An antibody Fv against an OB domain-containing protein

Target, an OB domain-containing protein: MPDDLDSDMKQFKRAPAVEKKIKDINPEEDIRVRIIGSVIDKGAGSLLVDDGSGSGEIIVEDPDEFEVGDPVIVLARVLPLEDDYELRAEIIKKAKSFDINLYRLATERKDKET

Starting Fv: VH: EVQLQQSGAELVKPGSSVKISCKTSGDSFNNNIFNWVKQSHGKSLEWIGNINPRLDTVRYNQKFKGKATLTVDKSSSTAYIQLNSLTSEDSAVYYCARDRFSNGGGGRLSPLYWGQGTTLTVSS VL: DIVMTQSPASLSASVGDTVTITCRASEFIDNDLTWYQQKQGGSPQLLVYAASNLGDAVPSRFSGSGSGTQFSLKINRLQPEDFGTYYCQHDDILSSAFGGGTKLEIK

Structure prediction before any mutation:
Amino acid sequence: MPDDLDSDMKQFKRAPAVEKKIKDINPEEDIRVRIIGSVIDKGAGSLLVDDGSGSGEIIVEDPDEFEVGDPVIVLARVLPLEDDYELRAEIIKKAKSFDINLYRLATERKDKET
Amino acid sequence: EVQLQQSGAELVKPGSSVKISCKTSGDSFNNNIFNWVKQSHGKSLEWIGNINPRLDTVRYNQKFKGKATLTVDKSSSTAYIQLNSLTSEDSAVYYCARDRFSNGGGGRLSPLYWGQGTTLTVSS
Amino acid sequence: DIVMTQSPASLSASVGDTVTITCRASEFIDNDLTWYQQKQGGSPQLLVYAASNLGDAVPSRFSGSGSGTQFSLKINRLQPEDFGTYYCQHDDILSSAFGGGTKLEIK
């Protein structure tokens, strides 16, 4: 029933998070993304997260809740800037490191099955 | 195109301090991670540390902790290295070199782009 | 800390020769390996990034190869301007490591 949607009809609810590797985030298309990675550095109001494809600065409310080395799952809003973009965490959670490896492997398998 | 311009050569006495500057232009200052590298005459490149103005973080090679202090001045688009308690072993060329980093860059570092180098001579 | 071991430390060759310089990382670094050339009196200049990609305006006689922990820079048909010192580097946001360098001299 996708053809029943009016092309002028706006989405009034929060956009679902799209699973993305950091290298693949496109601020012209992506509104909310899910990132799986490890904290590799801490800033005053942000964390640097590496997901194997690249590293992203993620604005967080309280970076002191995390430590370098923590595996994390991040739901972030993508906010376009003039020549960059901002990732602002809506939800960020610690995860077990082996869960991140299994999640990444499952995601790679899903991409290849299309 | 980015440009890195370092301050001029320094001739100083042992025990003093020196501050070497690296002024950038051509792109956003916060999209650069600044590295400092030492090269003694006839020797290899030694990484001293880096400073990330985007995160306001600094990292040092353990060998250079206490010798070097890295800072930035975002308003003048300038990175600095201060070297303390100078000895003749600190005589070298000091390079600033930048990695480009931004979320829009795909989360990957660019290769280093190097400044012209600053010769420091520590002589009694 | 990742240690980059570069060999040979020096190399003598003639114009027209083909030479190979190697670099070994102490840990797996995938393809995150860069080659620089430094001529006497100058700053290091990019040759190869991501193990195998030539930098802008770098002649095609240069080539990089390798992944994981073993890497090579090959220079075909050496020209007079190719003599100088070559460095490999692993660079990430938190730290950097250089190889010890290879001085390439005219035989």

The site is a patch of strands and loops where acidic Asp41, Glu57 and Asp84 accompany nonpolar Leu48 and aromatic Tyr85. The Fv meets it mainly through CDR-H2 and CDR-H3. Numbering is sequential along each chain; binder residues are tagged VH or VL, and untagged ones are the target's. All structures and outcomes here are computed, not measured. Each step modifies the incumbent, the best design so far.

The first step puts isoleucine in place of VH Leu55, which rests on Asp41, Gly43, Leu48 and Glu57; leucine in place of VH Arg59, salt-bridged to Asp41; and arginine in place of VH Gly107, backbone-bonded to Ser55. For binding, the model rates this variant far inferior. No reliable pose emerges, so the swaps cannot be judged separately.

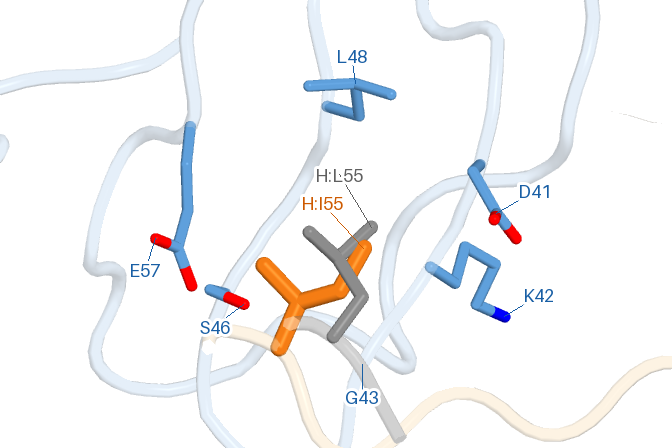
Isoleucine in place of VH Leu55 near Asp41, Leu48 and Glu57, with the old side chain gray, the new orange and target residues blue. Throughout, dashed lines are the polar contacts of just the one model drawn; the text goes by what most predictions agree on, which may be fewer bonds.

Isoleucine in place of VH Leu55 returns, with aspartate in place of VH Asn31, which grazes Asp83 and Asp84. I'd call the pair a heavy loser for predicted binding. Again the pose is uncertain. Isoleucine's early branch may fit poorly, or the added acid may repel the aspartates.

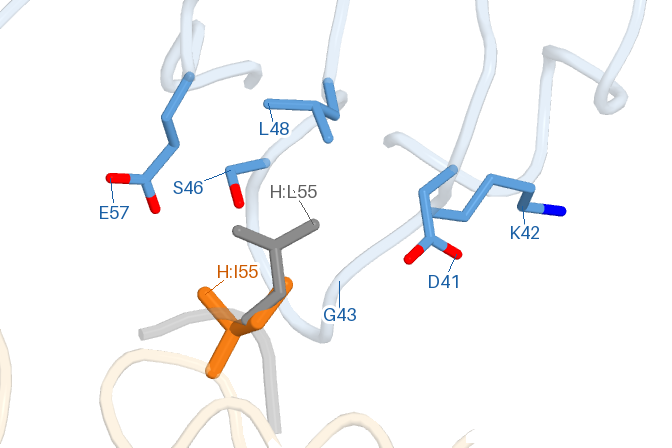
Isoleucine in place of VH Leu55, laid onto the earlier pose near Asp41, Leu48 and Glu57.

Next come methionine in place of VH Leu55, in the same seat, and leucine in place of VH Pro53, which makes no lasting contact. If both are made, the binder is predicted to bind better, and they are kept. Methionine retains Gly43, Leu48 and Glu57 and trades Asp41 for Leu47, while VH Arg100 gains a salt bridge to Asp83. An unbranched chain may settle better here, though VH Leu53, still out of contact, could reshape the loop.

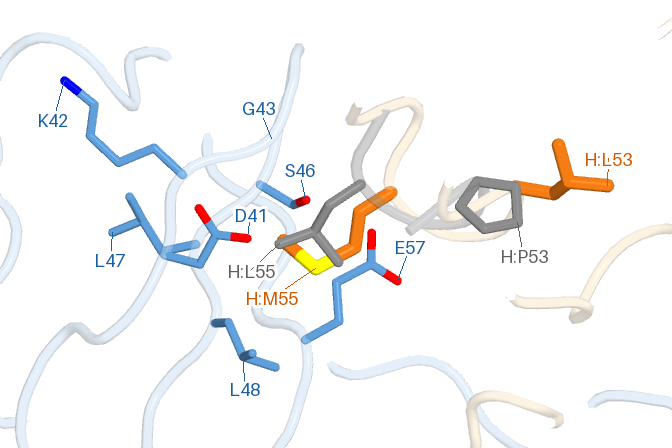
Methionine in place of VH Leu55 and leucine in place of VH Pro53, with Gly43, Leu47, Leu48 and Glu57.

Arginine in place of VH Gly104, now backbone-bonded to Ser55, accompanies leucine in place of noncontacting VH Asn32. These swaps leave the predicted hold looser. Yet the arginine pairs with Glu28 and lies against Asp84 and Tyr85, while the leucine stays clear of the target. The contacts do not explain the loss.

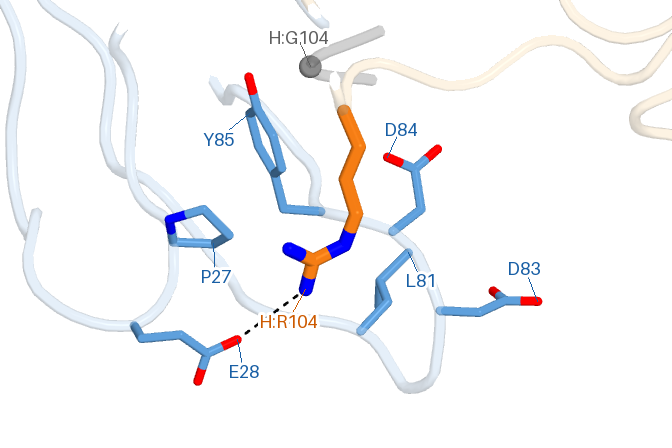
Arginine in place of VH Gly104 near Glu28, Asp84 and Tyr85, with the old binder laid onto the new pose.

The following step tries methionine in place of VH Phe101, which lies on Leu48 and Glu57, and tyrosine in place of VH Gly105, which brushes Ser55. With these included, the binder is expected to fall far short of the incumbent. Methionine keeps only Glu57, tyrosine finds no partner, and the bridge to Asp83 disappears. Losing the ring or the glycine's flexibility may unsettle CDR-H3.

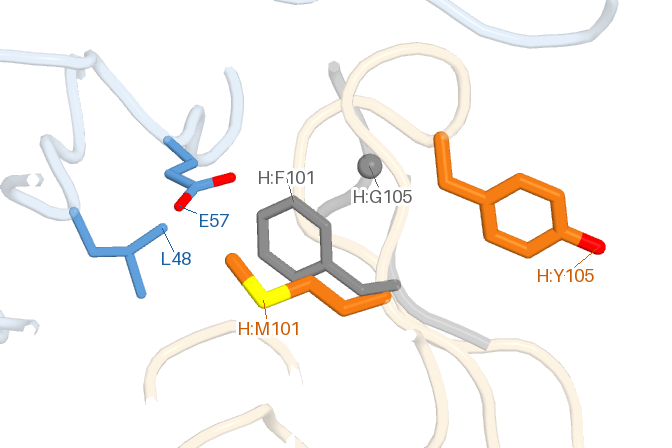
Methionine in place of VH Phe101 and tyrosine in place of VH Gly105, with Leu48 and Glu57.

Leucine in place of VH Met55 restores the original residue where methionine covers Gly43, Leu47, Leu48 and Glu57. With it come isoleucine in place of VH Thr57, which skims Asp41 through Gly43, and arginine in place of VH Ser102, which skims Ser55 and Asp84. The modeled complex suggests looser binding. Isoleucine meets Lys42 and Gly43 and arginine bonds to the Asp83 backbone, but leucine gives up Gly43 and Leu47, perhaps the greater cost.

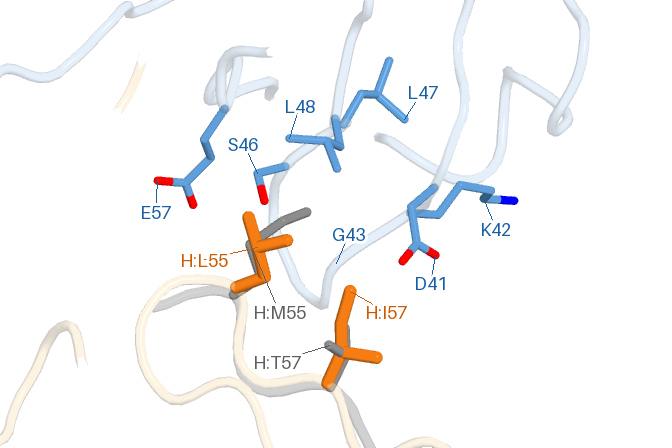
Leucine in place of VH Met55 and isoleucine in place of VH Thr57, with Lys42, Gly43, Leu47 and Leu48.

Another step combines leucine in place of VH Arg100, the partner of Asp83; aspartate in place of VH Gly105, beside Ser55; and glycine in place of VL Leu94, which leans on Asp41. In terms of binding, the result is predicted to be far inferior. The Fv docks differently, with the leucine grazing Pro16, the glycine grazing Phe98 and the aspartate unengaged. A more negative CDR-H3 probably suits the acidic site poorly.

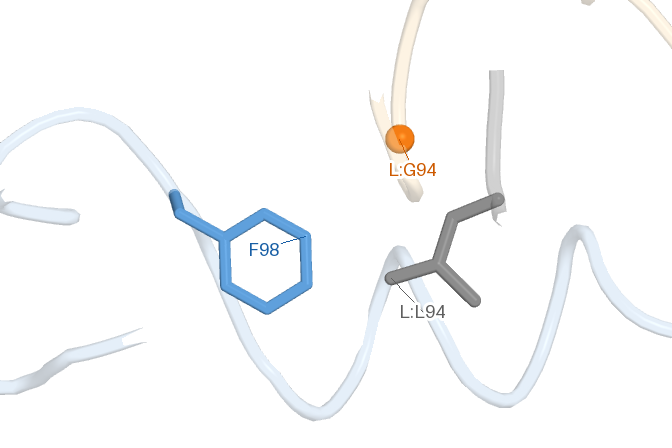
Glycine in place of VL Leu94 near Phe98, with the old binder laid onto the new pose.

Alanine in place of VL Leu94, over Asp41, joins serine in place of VH Gly106, lightly touching Gly54 and Ser55, and isoleucine in place of noncontacting VH Gly107. I'd call the set neutral for predicted binding, and the incumbent stays. Alanine loses contact and serine only brushes Ser55, but the new isoleucine meets Ile40 and Ser55, and VL Ile93 reaches Ile40 and Asp41. Gains and losses may cancel.

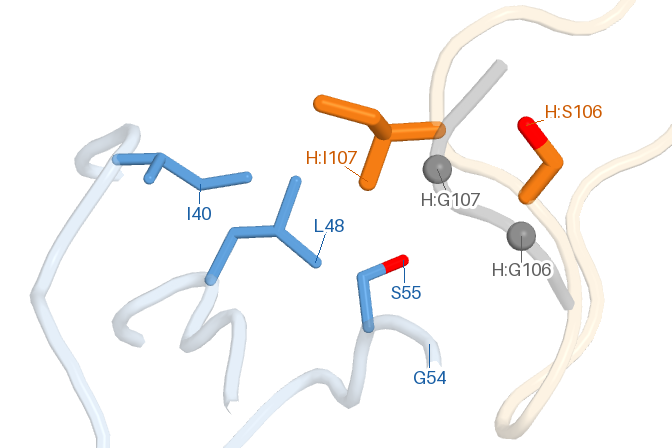
Isoleucine in place of VH Gly107 and serine in place of VH Gly106, with Ile40, Gly54 and Ser55.

Arginine in place of VH Gly104, the backbone partner of Ser55, is tried again, with glutamine in place of VH Asp99 and asparagine in place of VL Asp91, both out of contact. If these are made, the binder is expected to bind better, and all three carry forward. The arginine bridges to Glu28, bonds to the Leu81 and Asp84 backbones, and lies along Asp83, Asp84 and Tyr85. VH Ser102 engages Asp83 and Asp84 as VH Arg100 lets go. Since the same arginine lost earlier, its companions matter; removing two negative charges plausibly helps from a distance.

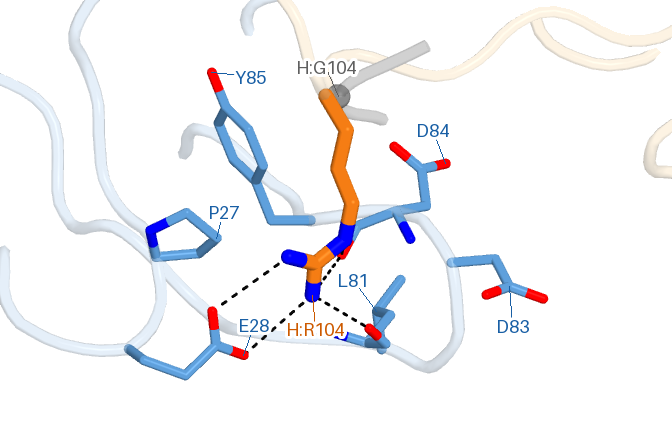
Arginine in place of VH Gly104 near Glu28, Leu81, Asp84 and Tyr85, with the old binder laid onto the new pose.

Now come asparagine in place of VH Ser102, bonded to Asp83 and Asp84; methionine in place of VH Asn103, bonded to the Glu57 and Tyr85 backbones; and glutamine in place of VH Gly107, backbone-bonded to Ser55. They leave the computed hold looser. Glutamine bonds to Ser55, but asparagine drops the Asp84 bond, and methionine merely packs among Gly56, Glu57, Tyr85 and Leu87. Its side chain cannot replace an amide's hydrogen bonds, a likely cost.

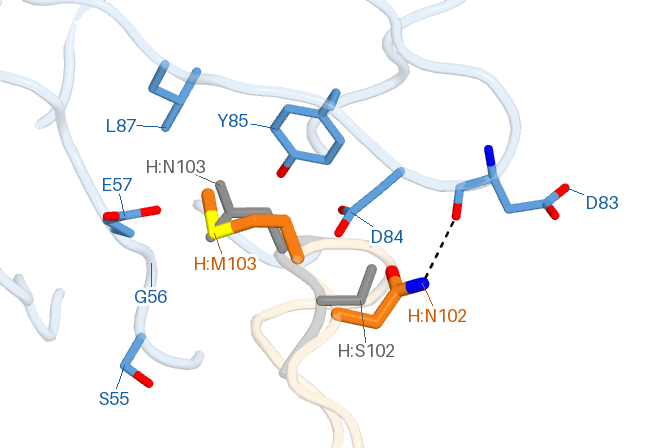
Methionine in place of VH Asn103 and asparagine in place of VH Ser102, with Glu57, Asp84, Tyr85 and Leu87.

Glycine in place of VH Met55, which now also bonds backbone to backbone with Ala44, is paired with isoleucine in place of VL Leu94, on Asp41. With both included, the binder is predicted to trail the incumbent badly. Neither new residue holds any contact. Vacating the seat by Leu47 and Leu48 probably does most of the harm.

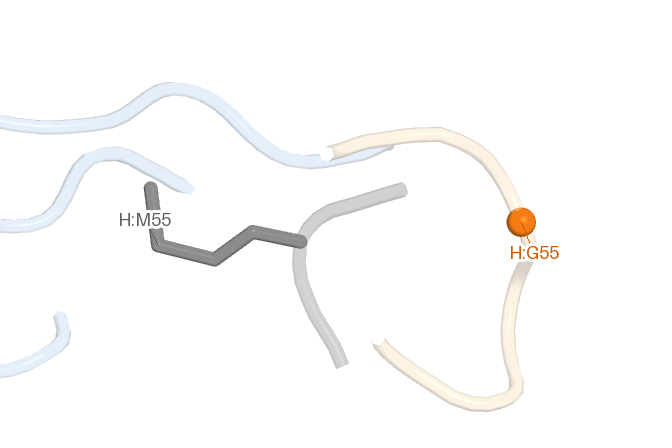
Glycine in place of VH Met55, with the old binder laid onto the new pose and no target residue near enough to draw.

The next variant has tryptophan in place of VH Arg54, salt-bridged to Glu57 and Asp84; lysine in place of VH Arg59, paired with Asp41; and threonine in place of VH Asn103, bonded to the Glu57 and Tyr85 backbones. Modeling suggests much looser binding. No dependable pose results. Tryptophan cannot form salt bridges and threonine has less reach than asparagine, so either could be responsible.

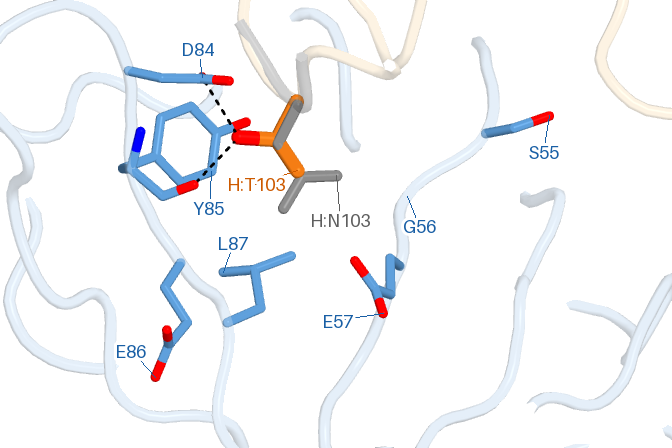
Threonine in place of VH Asn103, with Glu57, Asp84 and Tyr85.

Lysine in place of VH Arg54, between Glu57 and Asp84, comes with isoleucine in place of VH Arg104, the partner of Glu28, and alanine in place of VH Gly107, bonded to Ser55. For binding, this presumably makes the design inferior. Alanine keeps its backbone bond, but lysine bridges only to Glu57, and isoleucine just packs against Pro27, Asp84 and Tyr85. The lost charge pairs are the likely cause.

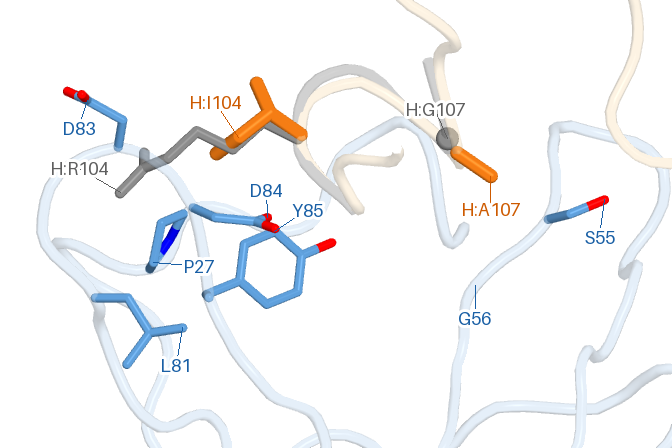
Isoleucine in place of VH Arg104 and alanine in place of VH Gly107, with Pro27, Ser55, Asp84 and Tyr85.

Lysine in place of VH Arg59, opposite Asp41, reappears with valine in place of noncontacting VH Leu109. I'd call the pair a predicted winner for binding, and it is adopted. Lysine preserves the salt bridge, valine stays off the target, and VL Leu94 gains Leu48. Such small changes hardly explain the gain, but they suggest lysine was not the chief problem in its earlier appearance.

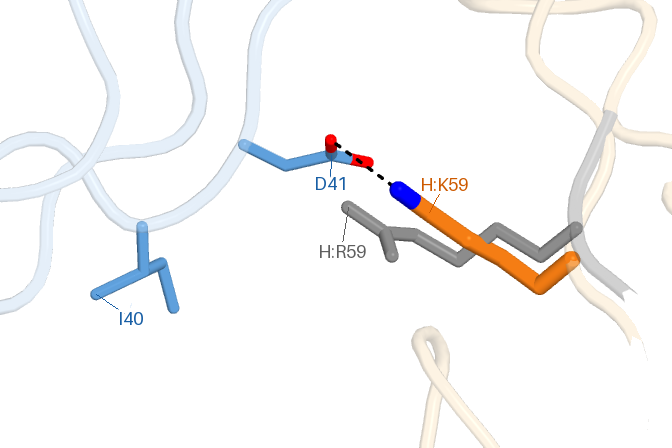
Lysine in place of VH Arg59, with Ile40 and Asp41.

A further step puts tyrosine in place of VH Arg104, bound to Glu28 and the Leu81 and Asp84 backbones, and proline in place of VH Gly107, now only grazing Ser55. If these are made, the binder is expected to bind worse. Tyrosine covers Pro27, Asp83, Asp84 and Tyr85 without those polar links, and VH Gly106, next to the proline, loses its Ser55 bond. As with isoleucine, bulk seems a poor substitute for charge.

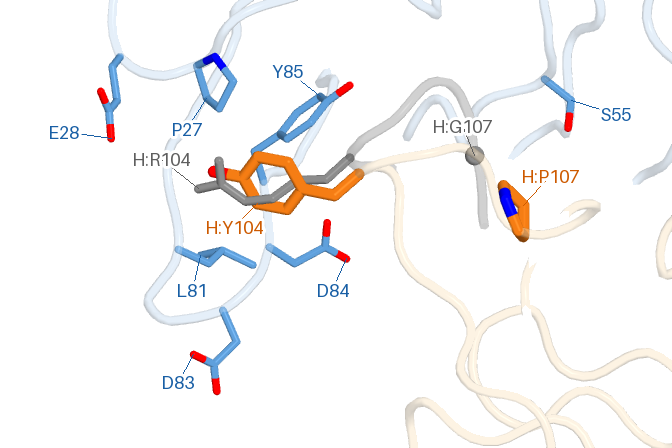
Tyrosine in place of VH Arg104 and proline in place of VH Gly107, with Glu28, Ser55, Asp84 and Tyr85.

Glutamate in place of VH Phe101, now loosely touching Leu48, Ser55, Glu57 and Asp84, joins tyrosine in place of VH Ser102, bonded to Asp83 and Asp84. They leave the predicted hold far looser. Glutamate sits near Glu57, tyrosine packs on Asp84 without hydrogen bonds, and VH Arg104 loses Glu28. Repulsion between like charges probably compounds the lost bonds.

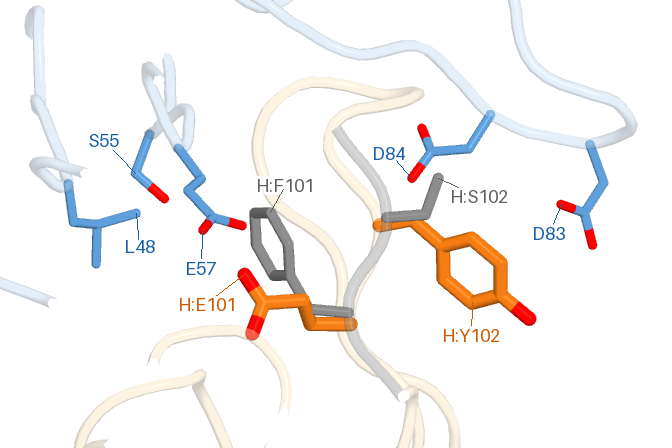
Tyrosine in place of VH Ser102 and glutamate in place of VH Phe101, with Glu57, Asp83 and Asp84.

Histidine in place of VH Met55, seated on Gly43, Leu47, Leu48 and Glu57, is tried with asparagine in place of VH Ser102, the partner of Asp83 and Asp84. With these included, the binder is predicted to underperform the incumbent by a wide margin. Histidine bonds to Asp41, Ser46 and the Gly43 backbone but leaves Ala44 and Glu57, and asparagine again misses the Asp84 bond. Burying a polar ring may cost more than its bonds repay.

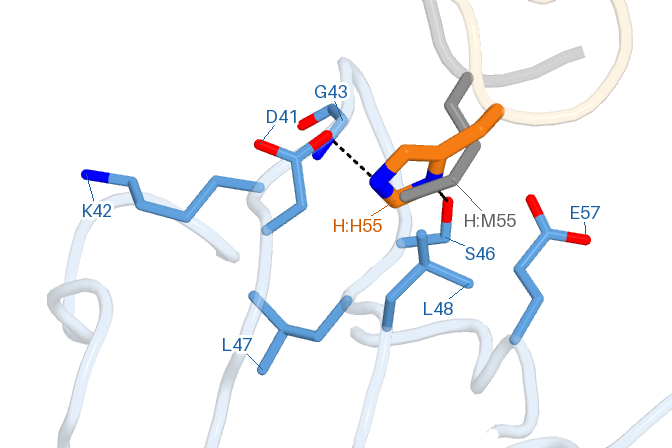
Histidine in place of VH Met55, with Asp41, Gly43, Ser46 and Leu48.

The best design carries VH Leu53, Met55, Lys59, Gln99, Arg104 and Val109, plus VL Asn91. It has a confidently modeled interface and far better predicted binding than the start.

Its sequence: VH: EVQLQQSGAELVKPGSSVKISCKTSGDSFNNNIFNWVKQSHGKSLEWIGNINLRMDTVKYNQKFKGKATLTVDKSSSTAYIQLNSLTSEDSAVYYCARQRFSNRGGGRVSPLYWGQGTTLTVSS VL: DIVMTQSPASLSASVGDTVTITCRASEFIDNDLTWYQQKQGGSPQLLVYAASNLGDAVPSRFSGSGSGTQFSLKINRLQPEDFGTYYCQHNDILSSAFGGGTKLEIK

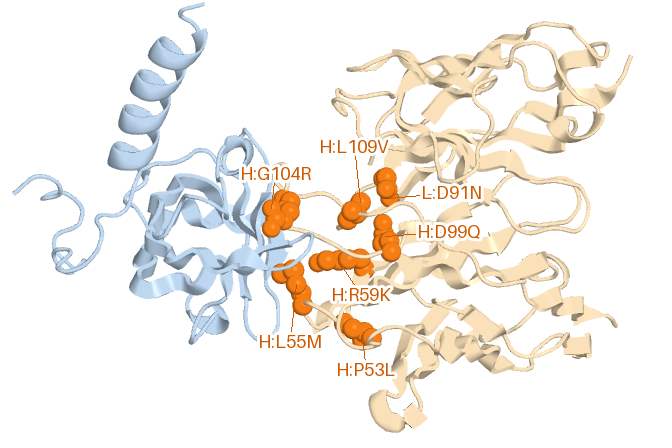
The final complex, target pale blue and binder pale orange, with side chains that differ from the start as orange spheres.

The predictions favor positive side chains facing this target's acids: VH Arg54 for Glu57 and Asp84, VH Lys59 for Asp41, and VH Arg104 for Glu28, the last in company with neutral residues at VH 99 and VL 91. They favor flexible, nonpolar methionine at VH 55 against Leu47 and Leu48, with VL Leu94 in a supporting role. Small polar VH Ser102 and VH Asn103 supply hydrogen bonds along Asp83 through Tyr85 and to the Glu57 backbone. Because swaps always came in groups, each preference is an inference. The predictions disfavor added acids near the site, isoleucine, glycine or histidine at VH 55, larger residues at VH 102, and any trade of salt bridges or backbone hydrogen bonds for packing alone.